Engineer: The target is a DUF488 domain-containing protein from unclassified Methanosarcina.

Target sequence: MEVKMLLETDFAHLKENISKNTEARFYVIMQHPPKYVRFNQIQECRILSPSDELLQKYKFGSVTWDGFKKKYLNDLKNPIARARIKFIAQESKVHDVYLVSDCDSEDYCYRILLQDAIENFK

Starting binder: SKEEEIEKLSKEAKEKIAEGKPEEAYEIAKKLYDLAQFAAFLSGNFSAYEDFIDFAALVIFLYEEAQQ

Co-folded model of the target and the binder:
Amino acid sequence: MEVKMLLETDFAHLKENISKNTEARFYVIMQHPPKYVRFNQIQECRILSPSDELLQKYKFGSVTWDGFKKKYLNDLKNPIARARIKFIAQESKVHDVYLVSDCDSEDYCYRILLQDAIENFK
Amino acid sequence: SKEEEIEKLSKEAKEKIAEGKPEEAYEIAKKLYDLAQFAAFLSGNFSAYEDFIDFAALVIFLYEEAQQ
């Protein structure tokens, strides 16, 4: 039995990861994703993306990473967000699941925060 | 059409909630979730169906939490 994983990718590697793992599921977690090749295992889930306002505040230095993290994690307490997190957590038990977004830095990317939230739900 | 069925399922789920029939709403929400996800995929326009998907997910989540 293979261990099923919660994974992450950006759009530059999306097609490659689809090709490598045809049974995986992919969740695009961006308010305004770039154009990408559609595949039936790809879903968009904007409720789990940081708001435009929060992203802009971080980009222009109006909030620190710690401030961004606290706000984003608090936003994920929304009942709809919690519902979608539960669905992904359950799905990641039987499929590899990729969280898909572009971030400016690997060290300061909200994918990691969401990944942790989903893993803690398991 | 898929759009008409999605609208119908959404309305029916809301009606069952209002009638105090959460198990029936739950069963409808499961159908709605799958159909809206499929329609979003086929159209390439997830924003058009996202509210239906979110609503269905919430109904399913709240019912399952209540059963624990």

All structures and binding effects here are computed, with none measured.

The first variant changes the binder's F to W at position 41 and E to L at position 64. What happens?

Analyst: The pair is disfavored by the calculation. On binder helix 2, W41 keeps the packing against target F39 and N40 and adds a hydrogen bond to the F39 backbone. On helix 3, L64 gives up a salt bridge to target K86, which may outweigh that gain.

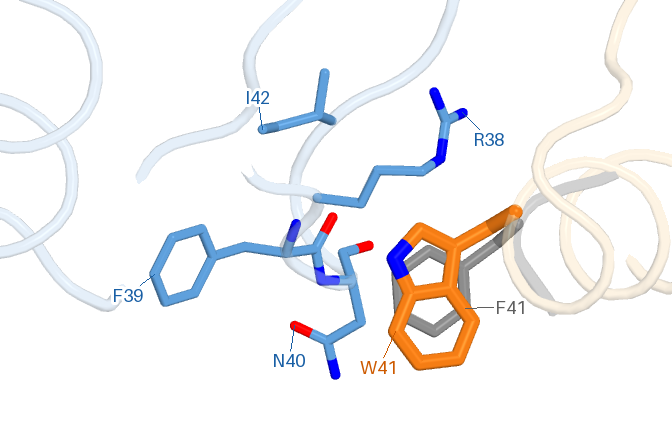
F to W at position 41, with the old side chain gray, the new one orange, and target R38, F39, N40 and I42 blue. Here and below, any dashes link polar atoms that lie close in one sampled model; some don't hold up in repeat predictions, and the text doesn't count them.

Engineer: What about E to D at position 50, I to V at 53 and E to F at 65?

Analyst: These are predicted to destabilize the complex greatly. Binder E50 holds target R46 through packing, a salt bridge and a hydrogen bond to its backbone, whereas the shorter aspartate hardly reaches it. F65 loses the salt bridge to target K86, and position 53 only grazes target R84 either way.

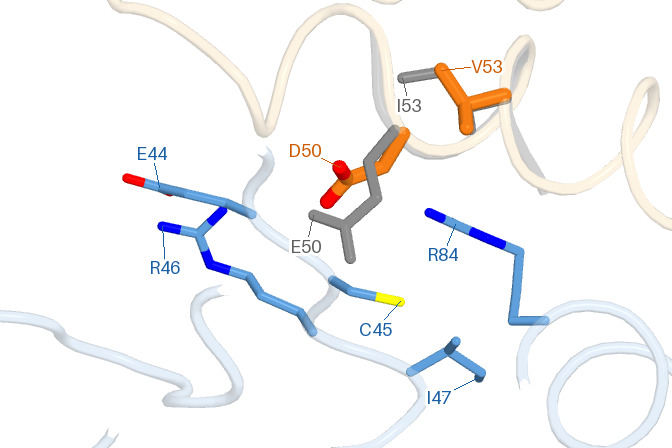
E to D at position 50 and I to V at 53, near target E44, R46 and R84.

Engineer: And E to L at both positions 64 and 65?

Analyst: The calculation disfavors this variant. Both glutamates pair with target K86, and neither leucine finds a lasting contact. Packing against target I80 and R82 is also lost. The lysine seems to need a polar partner.

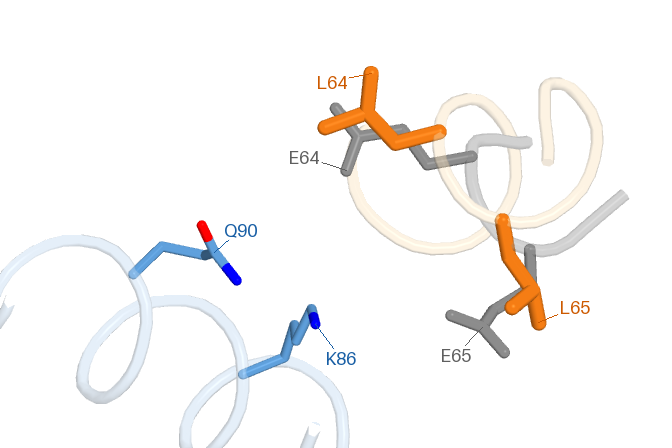
E to L at positions 64 and 65, with target K86 and Q90.

Engineer: How does E to Y at position 50 fare alone?

Analyst: It is predicted to destabilize the complex. Tyrosine lies against target E44 and R46 and hydrogen-bonds to E44, but loses the salt bridge to R46 and the bond to its backbone. The new contacts apparently fail to make up for the old.

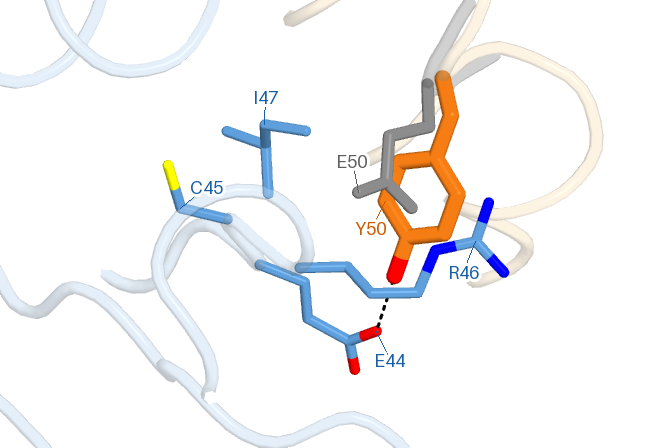
E to Y at position 50, beside target E44, C45, R46 and I47.

Engineer: Suppose we take S to T at position 47, E to R at 50 and A to L at 57.

Analyst: That set is strongly disfavored, and no reliable bound arrangement emerges. Arginine would put a positive charge near target R46, and leucine might crowd target F87 where the small alanine fits. Without a dependable structure, both explanations are conjecture.

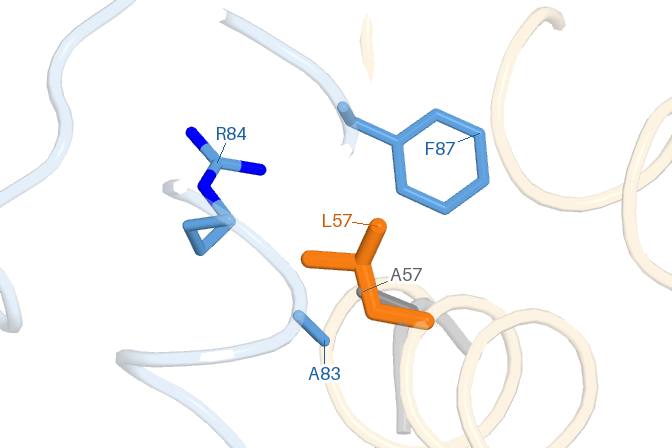
A to L at position 57, with target A83, R84 and F87.

Engineer: What does S to Q at position 47 do?

Analyst: It is predicted to stabilize the complex, and this variant becomes the baseline. Serine on helix 3 only brushes target R46, while glutamine packs against it, probably thanks to its longer reach. Binder F41 also gains packing with target R38.

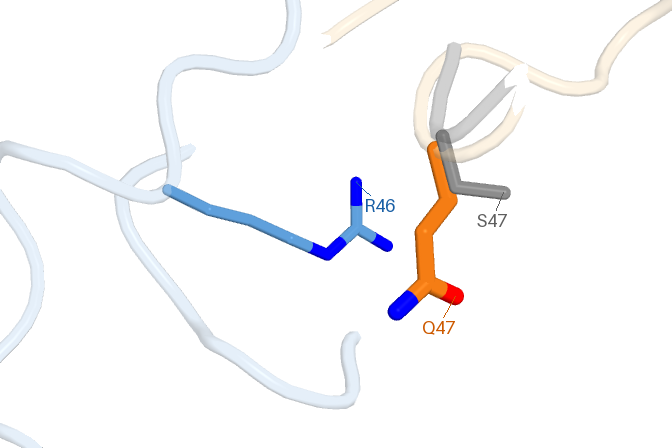
S to Q at position 47, next to target R46.

Engineer: From that baseline, what about A to Y at position 40 and F to Y at 61?

Analyst: Together they are disfavored by the calculation. Binder A40 has no persistent contact, while Y40 rests on target Q43 and hydrogen-bonds to the E44 backbone. However, neighboring binder F41 loses its hold on target R38 and F39. Y61 keeps phenylalanine's packing against target R82, A83 and K86.

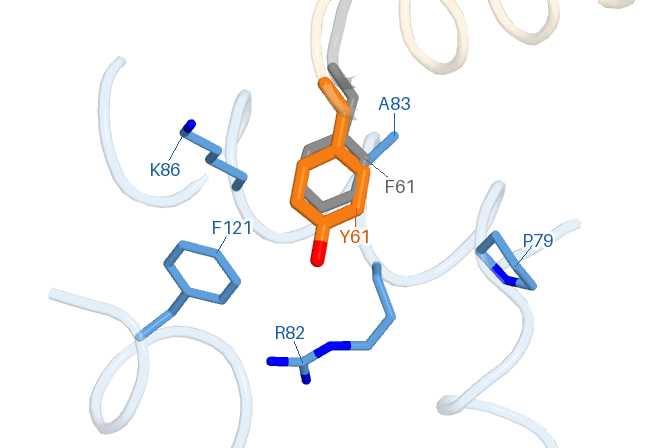
F to Y at position 61, with target R82, A83 and K86.

Engineer: Consider F to M at position 41, Q to W at 47 and I to F at 60.

Analyst: The calculation strongly disfavors them and cannot place the binder with confidence. In the baseline, these positions touch the target's R38 to N40 loop, R46 and F87, respectively. Added bulk at 47 or 60 may interfere, but no single substitution can be blamed.

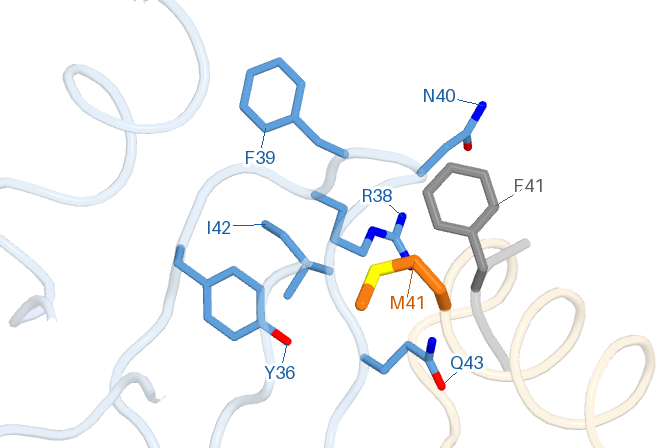
F to M at position 41, near target R38, F39, N40 and Q43.

Engineer: And A to Y at position 40 by itself?

Analyst: It is predicted to destabilize the complex substantially. Tyrosine gains contact with target Q43, but binder Q37 stops packing there and binder F41 loses target R38, suggesting that the ring displaces its neighbors. The earlier pairing with Y61 fares less badly, so Y61 appears to soften the penalty.

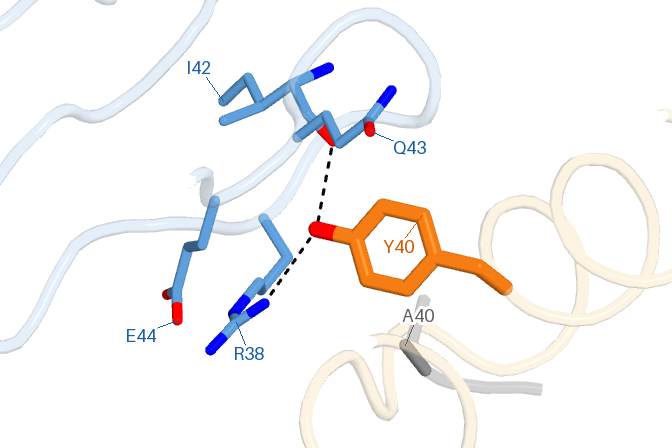
A to Y at position 40, with target R38, I42, Q43 and E44.

Engineer: What comes of F to L at position 41, F to W at 61 and E to I at 64?

Analyst: This combination is disfavored. Of the target loop, L41 retains only N40, letting go of R38 and F39. W61 trades target R82 for F87, and I64 loses the salt bridge to target K86. Any of these losses could contribute.

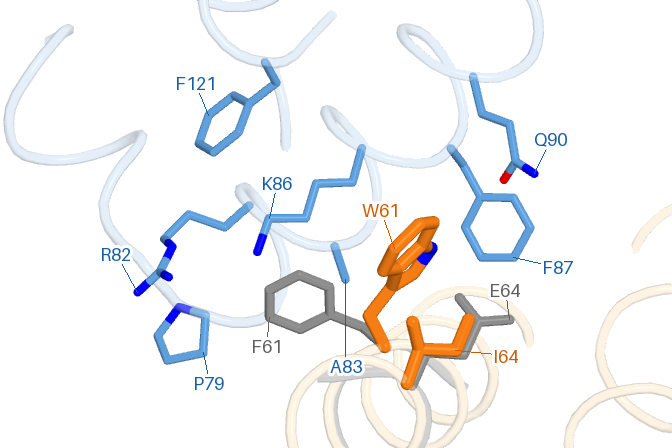
F to W at position 61 and E to I at 64, near target R82, A83, K86 and F87.

Engineer: How about Y to M at position 33, E to Q at 50 and I to N at 60?

Analyst: They are heavily disfavored, leaving no trustworthy model of the complex. In the baseline, binder Y33 and I60 both lie against target F87, while E50 packs against target R46. Removing a ring and introducing a polar amide plausibly spoils the hydrophobic cover over F87.

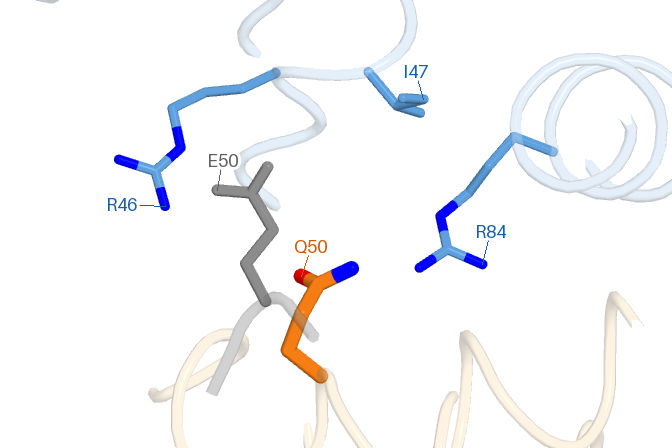
E to Q at position 50, with target R46, I47 and R84.

Engineer: Take F to Y at position 46 with I to L at 60.

Analyst: The pair is predicted to destabilize the complex. Binder Y46 keeps its packing with target Q43 and E44 and adds a hydrogen bond to the target's I42 backbone. L60 still meets target F87. These contacts do not explain the result.

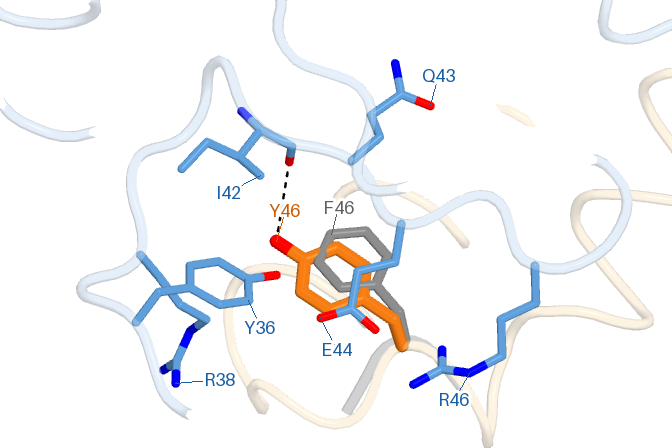
F to Y at position 46, beside target I42, Q43 and E44.

Engineer: What happens with Q to W at position 37 and E to A at 64?

Analyst: The calculation disfavors this by a wide margin. Tryptophan lies against target N40 and Q43 but lacks glutamine's hydrogen bond to Q43, although binder Y33 gains one. Alanine drops the salt bridge to target K86, and binder L58 loses target I80. The cost may be spread over both helices.

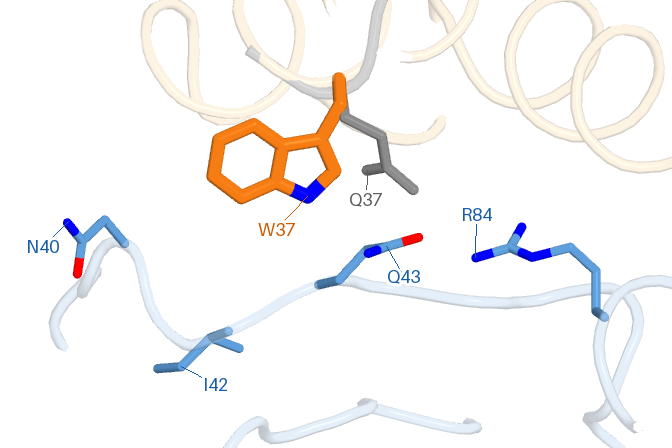
Q to W at position 37, with target N40, I42, Q43 and R84.

Engineer: And Y to F at position 33, D to N at 54 and F to Y at 61?

Analyst: This variant is favored by the calculation, and all three substitutions enter the baseline. F33 stays against target F87, and Y61 against target R82, A83 and K86. N54 keeps touching target I80 and swaps a salt bridge with R84 for a hydrogen bond. Binder Q37 loses its hydrogen bond to target Q43. The contacts offer no clear reason for the gain, which belongs to the set as a whole.

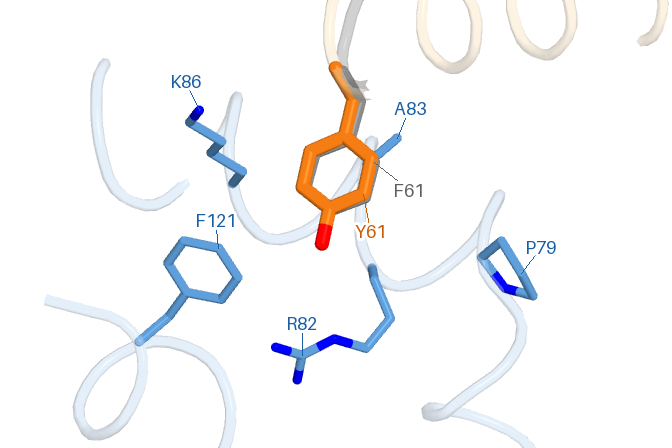
F to Y at position 61, near target P79, R82, A83 and K86.

Engineer: On that baseline, what about F to K at position 41 and I to V at 60?

Analyst: They are predicted to stabilize the complex, and both are carried forward. K41 packs against target Q43 in place of the R38 to N40 loop, while the backbone of binder S43 takes over hydrogen bonding to R38. The smaller V60 still reaches target F87. Binder Q37 regains its bond to target Q43, and Y61 forms one to target R82. The benefit may come from this wider rearrangement, with neither substitution isolated.

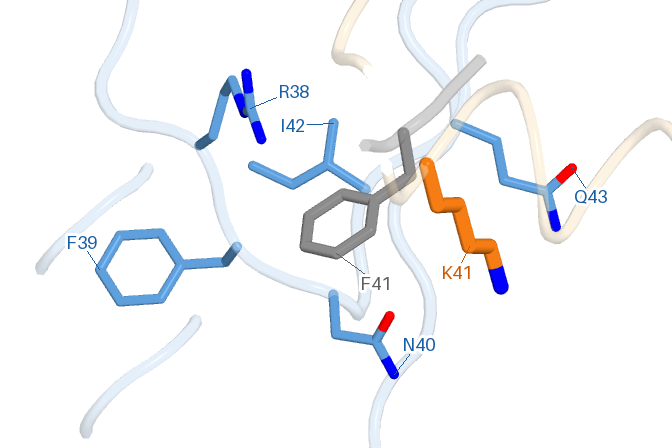
F to K at position 41, with target R38, F39, N40 and Q43.

Engineer: How do Q to F at position 37, L to T at 58 and V to T at 60 compare?

Analyst: They are strongly disfavored, and the binder's placement becomes uncertain. Phenylalanine cannot supply glutamine's hydrogen bond to target Q43. The threonines also bring hydroxyls to sites facing target P79, I80 and F87, a likely mismatch with those nonpolar side chains.

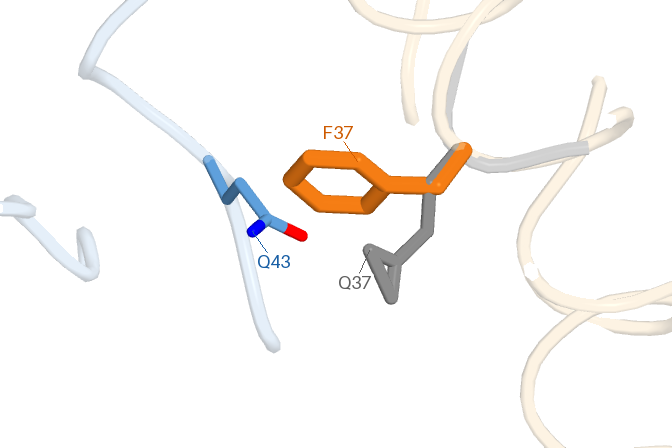
Q to F at position 37, overlaid on the earlier design's pose, with target Q43.

Engineer: What does I to L at position 53 change?

Analyst: Predicted stability is essentially unchanged, so the baseline keeps isoleucine. Either side chain only skims target R84. Binder E50 gains hydrogen bonds to the target backbone at R46 and I47, and Q37 adds packing with target Q43, without an evident net benefit.

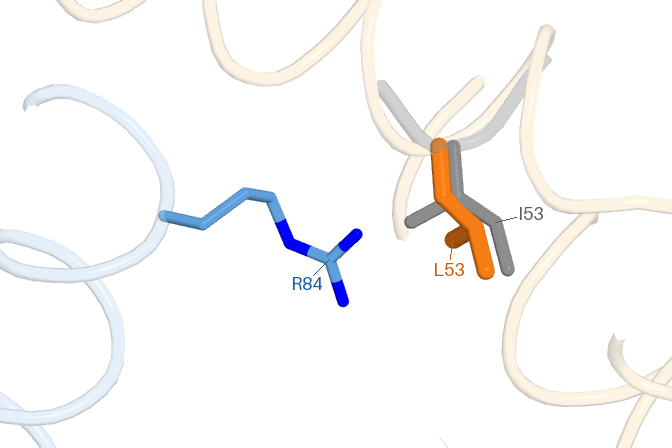
I to L at position 53, near target R84.

Engineer: And E to Q at position 64?

Analyst: The calculation neither favors nor disfavors it, and E64 stays. Glutamine replaces the salt bridge to target K86 with a hydrogen bond. A neutral polar partner seems sufficient here, at least with binder E65 present.

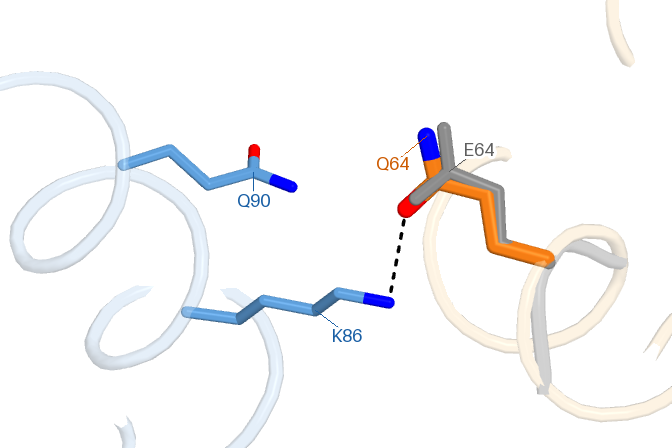
E to Q at position 64, with target K86 and Q90.

Engineer: Which design comes out best overall?

Analyst: The one combining Y to F at position 33, F to K at 41, S to Q at 47, D to N at 54, I to V at 60 and F to Y at 61. The calculation strongly favors it over the start and models its interface confidently.

Final binder: SKEEEIEKLSKEAKEKIAEGKPEEAYEIAKKLFDLAQFAAKLSGNFQAYEDFINFAALVVYLYEEAQQ

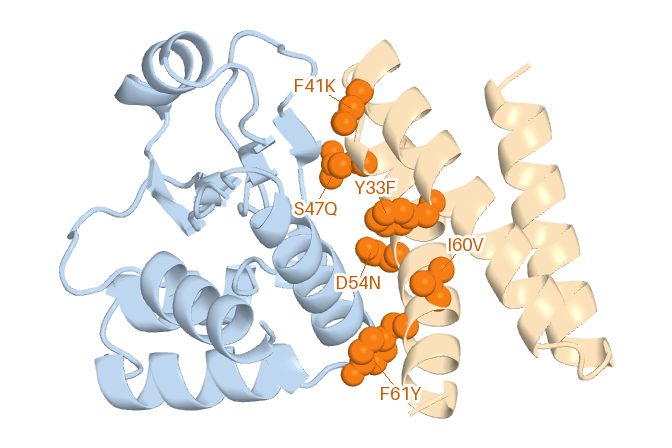
The final complex, with the target pale blue, the binder pale orange and side chains that differ from the start as orange spheres.

Engineer: What does this target want from a binder?

Analyst: The predictions favor a nonpolar patch against the target helix: binder F33, A57 and V60 around F87, and L58 against P79 and I80. At its edge, binder Y61 offers a ring to target R82, A83 and K86 and a hydrogen bond to R82. Polar partners suit the nearby basic residues, with binder N54 meeting target R84, and E64 and E65 meeting K86. Glutamine serves about as well at 64.

Elsewhere, they favor binder Q47 and E50 reaching target R46, with Q47 the only gain traced to a single substitution. Binder F46 covers target Q43 and E44, Q37 hydrogen-bonds to Q43, K41 packs against it, and the S43 backbone bonds to target R38.

The predictions disfavor tyrosine at binder positions 40 and 50, despite the contacts it adds. On evidence from combined substitutions only, they also argue against nonpolar residues at 64 and 65, aromatic ones at 37 and polar ones at 58 or 60.